Side-chain changes in a minibinder against a thioesterase-like protein

The starting design was a 70-residue minibinder that laid two helices and a strand against a thioesterase-like protein from a Rhodospirillaceae bacterium. All structures here were predicted, and every change in binding was computed from them rather than measured.

Target sequence: MAMKDLNTVPTPLNSYSGTVQKEWIDDNNHMNVAYYVLAFDFATDALFNFVGLSSDYKLRNRVSTFAVDMNVSYKHELRLGEAFRIETRLIDCSNKALHYFHEMYHAEDSFLAATNEVLSMHMNMEIRRIAPMAPDIQARVSNVCKIHNSLDCPQTVGRTIGIRQKKVGIDR

Starting binder sequence: HRLSRAEREARKRRQLKKLRKQRERFKRENAGEEGSPAVRKQLFRFYLAIAVVAASDSGFGNVRIRFRFF

The two are predicted to dock like this:
Amino acid sequence: MAMKDLNTVPTPLNSYSGTVQKEWIDDNNHMNVAYYVLAFDFATDALFNFVGLSSDYKLRNRVSTFAVDMNVSYKHELRLGEAFRIETRLIDCSNKALHYFHEMYHAEDSFLAATNEVLSMHMNMEIRRIAPMAPDIQARVSNVCKIHNSLDCPQTVGRTIGIRQKKVGIDR
Amino acid sequence: HRLSRAEREARKRRQLKKLRKQRERFKRENAGEEGSPAVRKQLFRFYLAIAVVAASDSGFGNVRIRFRFF
């Protein structure tokens, strides 16, 4: 699947679609902020599977991936039964990091409901250090990142999140 | 119509209580399977949901979370 499809990389990736469930509704009959993030995590799974960072890859190579920094921007409410879709793009990468951006749209009206910007790191679990991805995974990630960078950068991306050699995110 | 600071904090507390209760129920229903990748993934999702609610002041706007894995 993955190798045959390099020339057909969806841009952006249509990573997840869903409908607001009754269990997701807060006291105001709106989708609870926690469930926006749950949906974004489904989208992250889709991105990672697309580039080969699957559960099988992680188990075989004794590696893991960890989000180290995340921003969620909530722009518009979603109500019970409304359909939404998430678009994902890989906005930067290195041999050991992925910086990606999710946009959640109302499916029918196409208004932007929320965004999620994430920086994730790749770790070798045997030595417990951040380490490069396997070469074939690096190649896929780099190619997808190059293709997705043909899109205009979202206006809210990169204020304080990004891949940097001299800075590590700190908890305030 | 606007929520006071005390009302916003009360809503946040209720949301956190609900999420923590759901997490504890999930742990009970899956006791003995904590090594499963699927169970670990769902526990991470509870962690993430709780962290987002705890960091949120109003439900709209921006929420920033930095994770400590080092």

The binder's first helix reached target D26, D27, A34 and Y35. Its second helix set nonpolar side chains against target A34, V37 and M70, while its K41 and R45 formed salt bridges with target D41 and D45. The strand paired with a target strand through backbone hydrogen bonds, from binder G61 opposite target Y74 to binder F67 opposite target V68. Each mutant was made from and compared with the reference, meaning the best design up to that point.

The first mutant, K41V, weakened the modelled interaction. In the binder's second helix, K41 had paired with target D41 and D45, and the mutant could not be placed reliably on the target. Valine is short and uncharged, so the loss of those salt bridges was a likely cause.

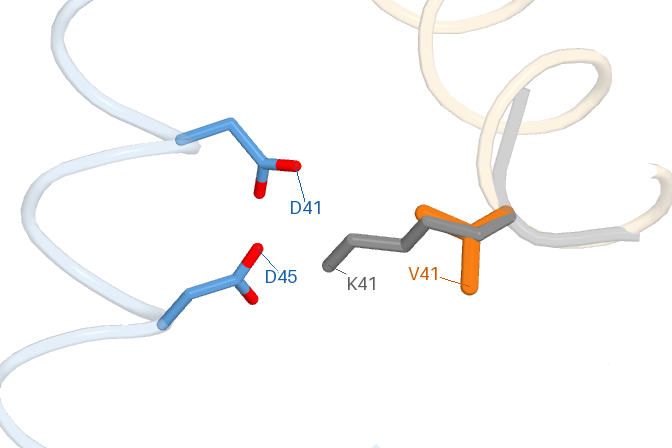
K41V is laid onto the earlier design's pose beside target D41 and D45, with the old side chain gray, the new one orange and the target's residues blue. Here and below, any dashes link polar atoms that lie close in one sampled model; a bond that most other predictions lack is treated as absent in the text.

With F67D in the strand, the predicted interaction also became weaker. Binder F67 had rested against target A67, V68 and M70. No dependable pose emerged for the mutant, but a carboxylate would be expected to suit this nonpolar patch poorly, since it sheds its water at a high cost.

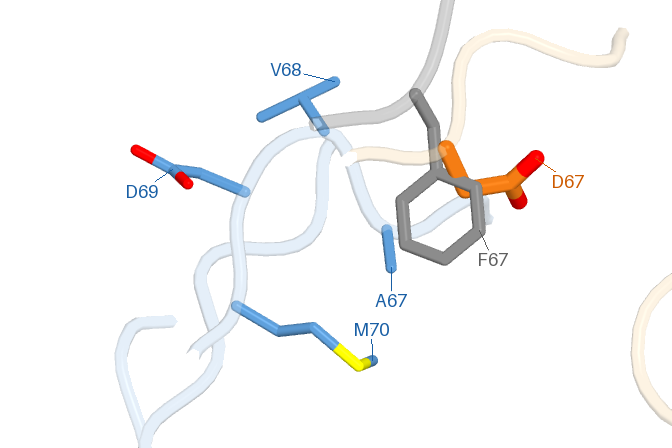
F67D is shown with target A67, V68, D69 and M70.

Pairing N62H with I65V gave a weaker modelled interaction. Both positions lay in the binder's strand, where N62 had hydrogen-bonded to target S73 and the backbone of I65 to that of target M70. The mutant's placement was uncertain, and this comparison could not separate the two substitutions.

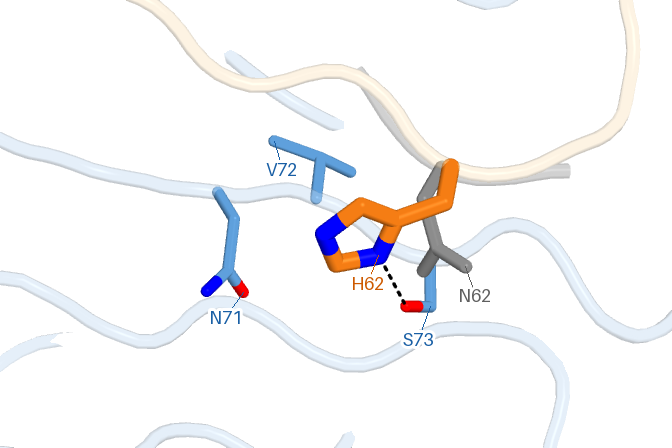
N62H is shown with target N71, V72 and S73.

Computed binding weakened with F67Y. Tyrosine preserves the ring that had lain against target A67, V68 and M70 and adds only a hydroxyl, yet the mutant had no trustworthy pose. Together with the aspartate result, this suggested that the site disfavored polar groups. The starting design remained the reference.

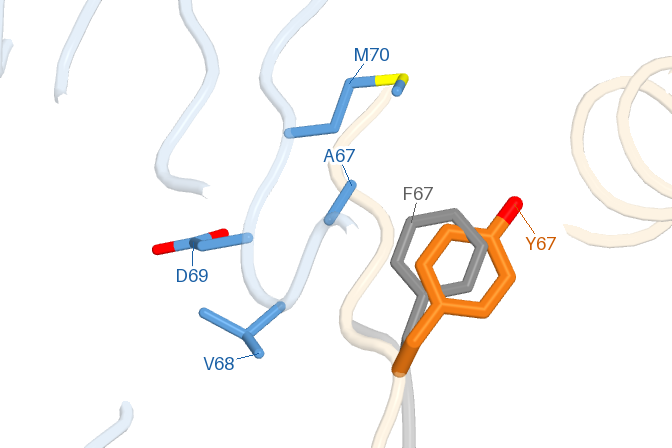
F67Y appears beside target A67, V68, D69 and M70.

The next mutant combined R66K and F69W, and the modelled interaction grew stronger. In the strand, binder R66 had formed a salt bridge with target D69, whereas K66 simply lay against it. In the following loop, binder F69 had touched target F66, A67 and V68, while the larger W69 leaned on F66. Farther away, binder R11 switched its salt bridge from target D26 to D27. These contacts did not readily explain the gain, and neither substitution could be credited alone. Both were carried forward.

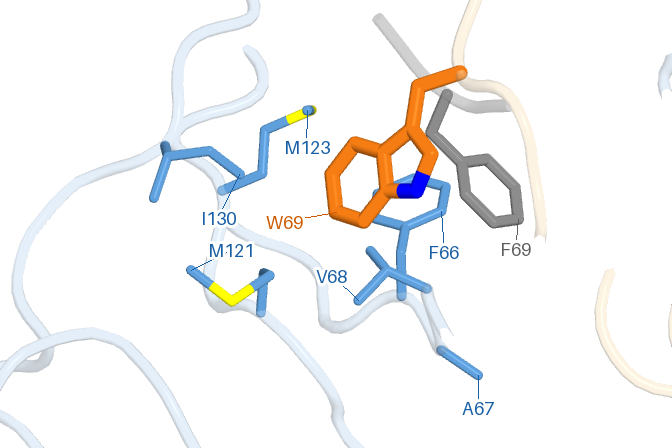
F69W is shown among target F66, A67, V68, M121, M123 and I130.

F44Y, in the second helix, strengthened the predicted interaction. Binder F44 had only grazed target D41, but Y44 made a hydrogen bond to the backbone of target A67. The added hydroxyl probably helped because it had a partner within reach. Elsewhere, binder V53 met target A34 and binder R64 bonded to the backbone of target R159, while binder R11 and V52 lost touch with target D27 and V33, respectively. This mutant became the reference.

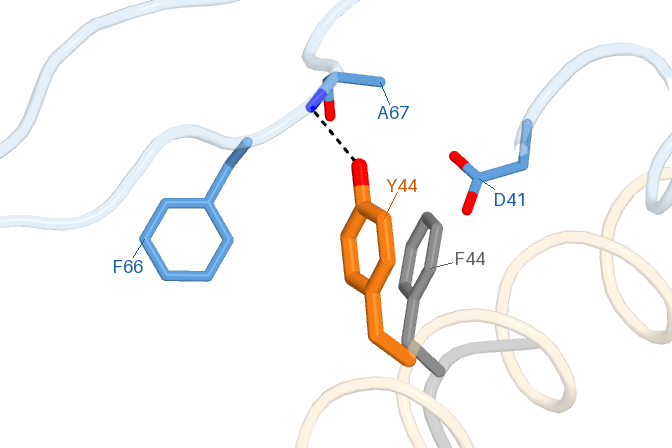
F44Y is shown with target D41, F66 and A67.

R13Q left the modelled interaction essentially unchanged. Neither arginine nor glutamine at this first-helix position kept up any contact with the target, which probably explained the tolerance. The bond from binder R64 to target R159 disappeared at no evident cost. The substitution was not kept.

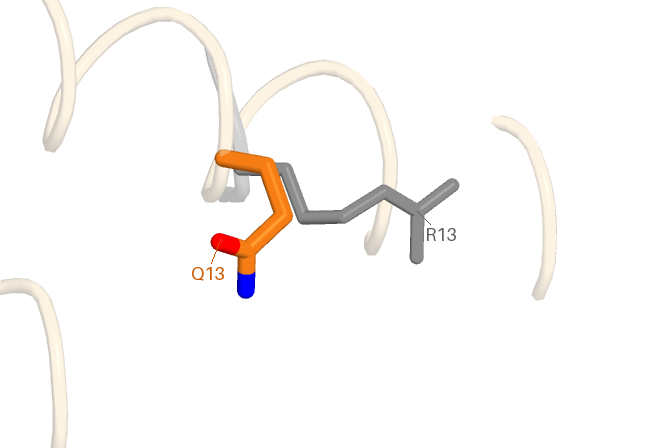
R13Q is shown with no target residue near enough to be drawn.

K66D made the computed interaction far weaker. Binder K66 had lain against target D69, and aspartate put a negative charge next to that negative side chain. Repulsion was the likely cause, and the disturbance seemed to spread along the strand, as binder R64 lost its contacts with target N71, R159 and T160.

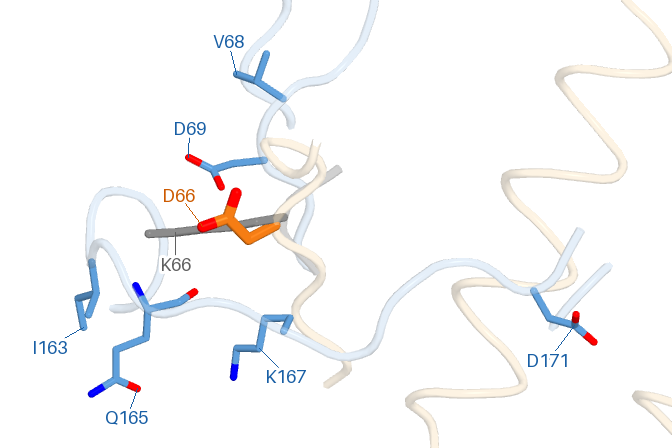
K66D is shown with target V68, D69, I163, Q165, K167 and D171.

When R64N and K66F were made together, the modelled interaction weakened. Binder R64 had formed a salt bridge with target D69 and reached N71, R159, T160 and I161, whereas the shorter asparagine only hydrogen-bonded to N71. Binder F66 touched target D69, as the lysine had, and also target R164. Removing both positive charges beside an acidic residue plausibly hurt, although each substitution's share was unknown.

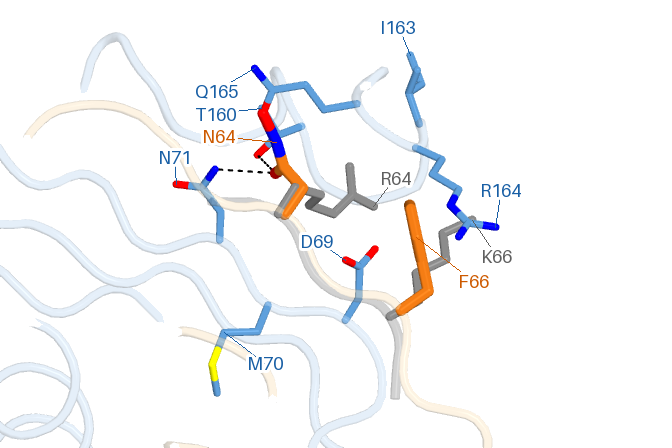
R64N and K66F are shown with target residues including D69, N71, T160 and R164.

Predicted binding held about level with R68D. This binder loop position had no lasting target contact before or after, although binder R64 lost its bond to target R159 and binder F67 its contact with target M70. The contrast with K66D suggested that the cost of reversing a charge depended on what the side chain faced. The reference stayed as it was.

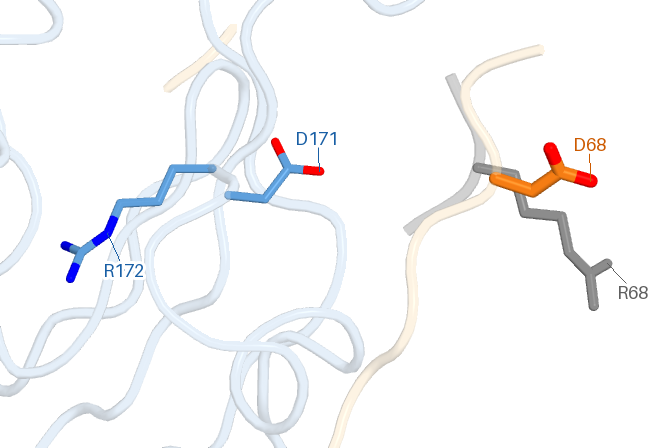
R68D appears with target D171 and R172.

The F67H mutant had a weaker modelled interaction. Histidine kept the backbone hydrogen bond to target V68 but lost the phenylalanine's side-chain contacts with target A67, V68 and M70. Binder Y44, V53 and R64 also lost contacts, while binder L48 and V52 gained them with target V37 and V33, respectively. Aspartate, tyrosine and histidine are all more polar than phenylalanine, so the simplest reading was that this patch preferred a wholly nonpolar side chain.

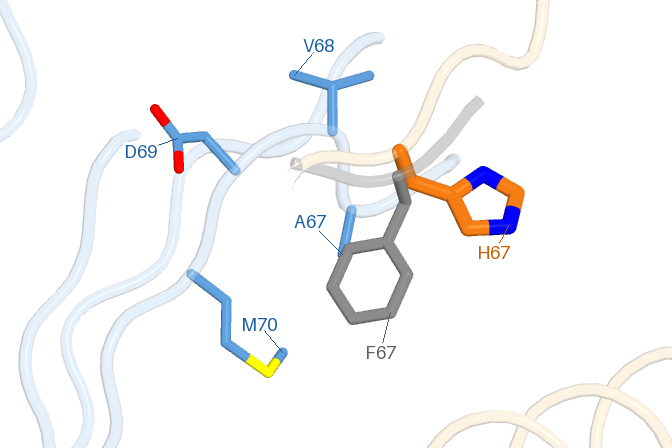
F67H is shown against target A67, V68, D69 and M70.

Made on its own, I65V strengthened the computed interaction and joined the reference. Valine, a carbon smaller than isoleucine and similarly suited to strands, kept the same backbone bond to target M70, so the local contacts did not explain the gain. Elsewhere, binder K18 bonded to the backbone of target I25 and binder A49 met target V37, while binder R64 loosened its hold on target R159 and T160. The result pointed to N62H as the liability in the earlier pair, though the surrounding sequence had since changed.

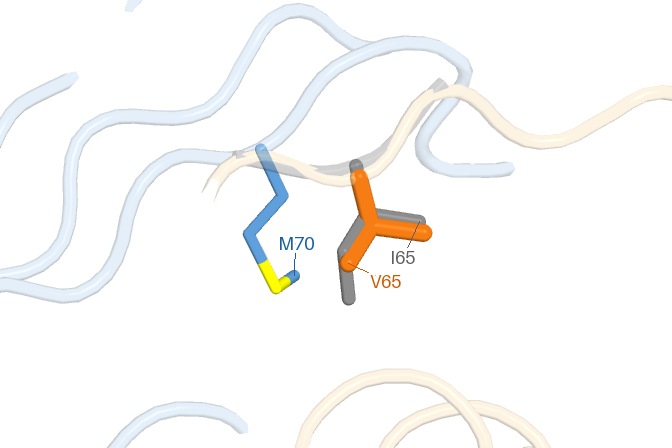
I65V is shown beside target M70.

R14Y made no appreciable difference to the modelled interaction. In the first helix, binder R14 had formed a salt bridge with target D27, and tyrosine found no consistent partner. That bridge apparently contributed little, as often happens when water competes for both charges. The reference kept its arginine.

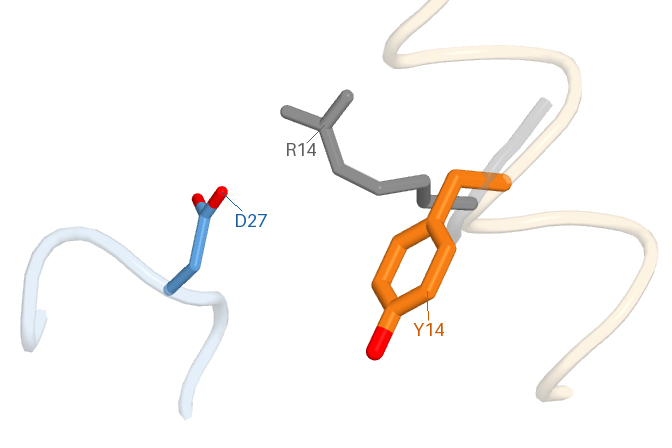
R14Y is shown near target D27.

With L48F and F70L together, the predicted interaction became much weaker. Binder L48, in the second helix, had touched target M70, and the terminal F70 had rested on target M123 and I130. The mutant could not be positioned with confidence. A bulkier residue at 48 may have crowded the interface, or a smaller one at 70 may have covered its patch less well, but neither was tested alone.

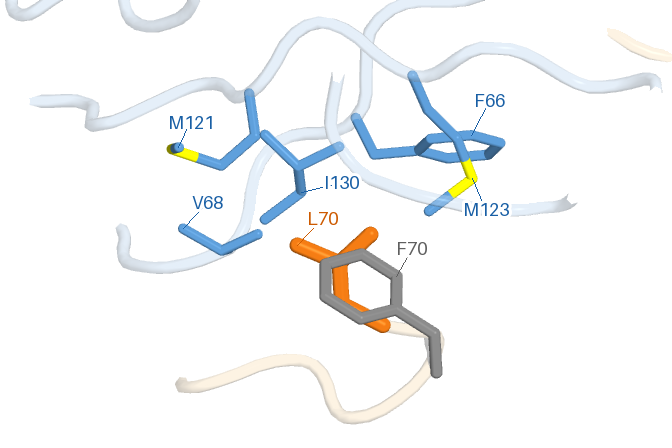
F70L is shown with target F66, V68, M121, M123 and I130.

Combining Y44M and R64H weakened the modelled interaction sharply. Binder Y44 had lain against target F66 and bonded to the backbone of target A67, whereas methionine made no persistent contact. Binder H64 still touched target D69 and I161, but a hydrogen bond replaced the salt bridge to D69, and the contacts with target N71 and T160 were gone. Binder K18 also lost its bond to target I25. Either substitution, or both, could have caused the drop.

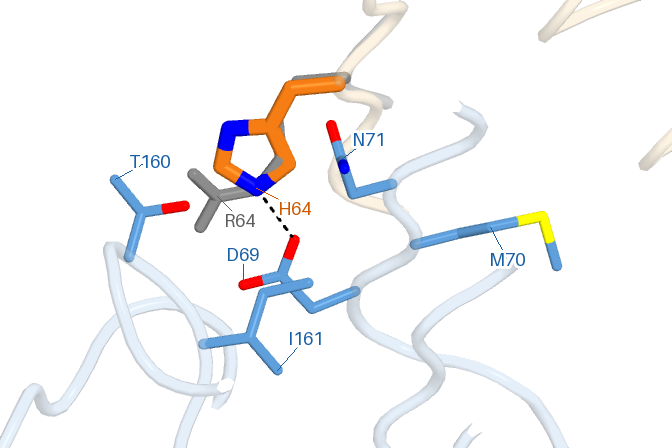
R64H is shown with target D69, M70, N71, T160 and I161.

A49M, in the second helix, produced a stronger computed interaction. Binder A49 had touched target A34 and V37, and methionine kept both while extending to Y35 and L38. Its long, flexible, nonpolar side chain probably covered surface on the target helix that alanine could not reach. Binder N62 also gained a hydrogen bond to target N71, while the bond from binder K18 to target I25 was lost. The mutant became the new reference.

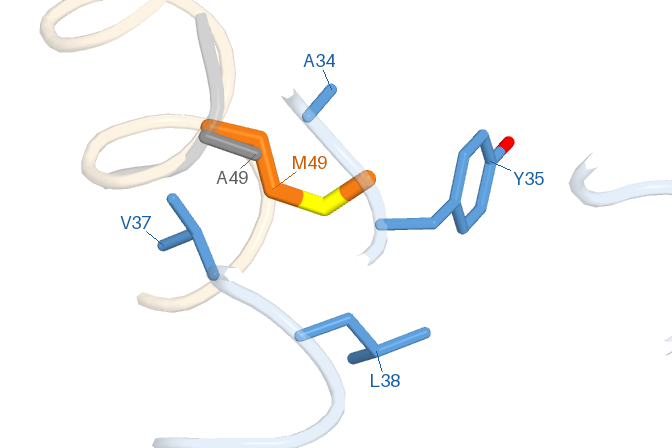
A49M is shown against target A34, Y35, V37 and L38.

After G61N, the modelled interaction was about as strong as before. At the start of the binder's strand, asparagine kept glycine's backbone hydrogen bond to target Y74, and its side chain added no contact. Binder F60 slipped off target H76, and binder V63 off target Y74. The position seemed to act mainly through its backbone, and glycine was retained.

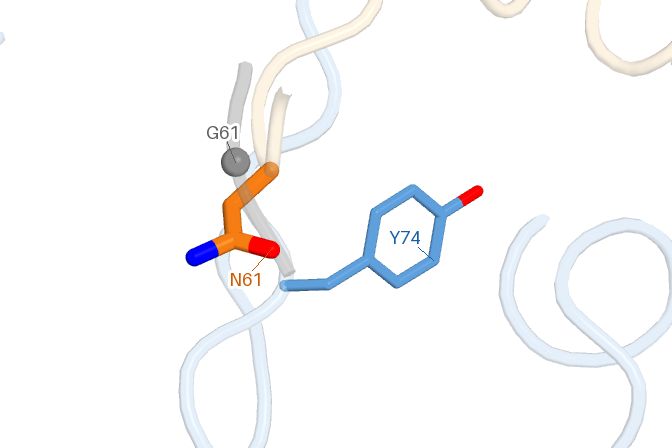
G61N is shown beside target Y74.

The best design overall carried F44Y, A49M, I65V, R66K and F69W. Its predicted interaction was far stronger than that of the starting design, and its interface was modelled with confidence.

Final binder sequence: HRLSRAEREARKRRQLKKLRKQRERFKRENAGEEGSPAVRKQLYRFYLMIAVVAASDSGFGNVRVKFRWF

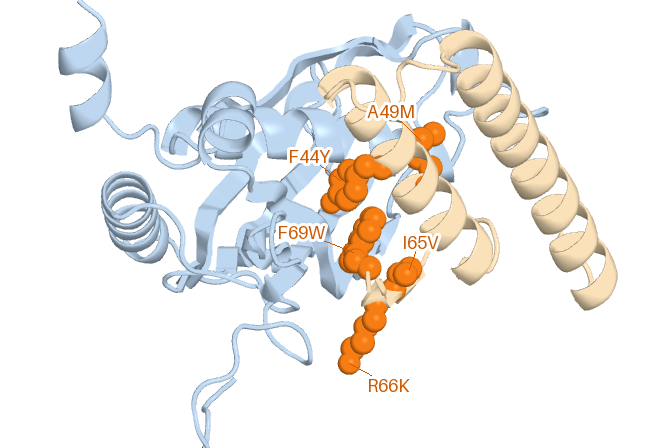
The whole final complex is shown with the target pale blue, the binder pale orange and the side chains that differ from the start as orange spheres.

Taken together, the predictions favored a binder strand paired backbone to backbone with the target from V68 to Y74. On that strand they favored phenylalanine at 67 against target A67, V68 and M70, valine over isoleucine at 65, and positive side chains at 64 and 66 beside target D69. Arginine at 64, asparagine at 62, lysine over arginine at 66, and the neighboring loop aromatics W69 and F70 were supported only by mutants with paired substitutions.

On the binder's second helix, the predictions favored lysine at 41, facing target D41 and D45 alongside the unvaried binder R45. They also favored tyrosine at 44, within hydrogen-bonding reach of the backbone of target A67, and a long nonpolar residue such as methionine at 49, over target A34, Y35, V37 and L38. Leucine at binder 48 looked worth keeping, with less certainty. Binder positions 13, 14, 61 and 68 each tolerated the one substitution tried. The changes to avoid, by these predictions, were an acidic residue at binder 66, a more polar side chain at 67, and the removal of positive charges facing target D41, D45 and D69.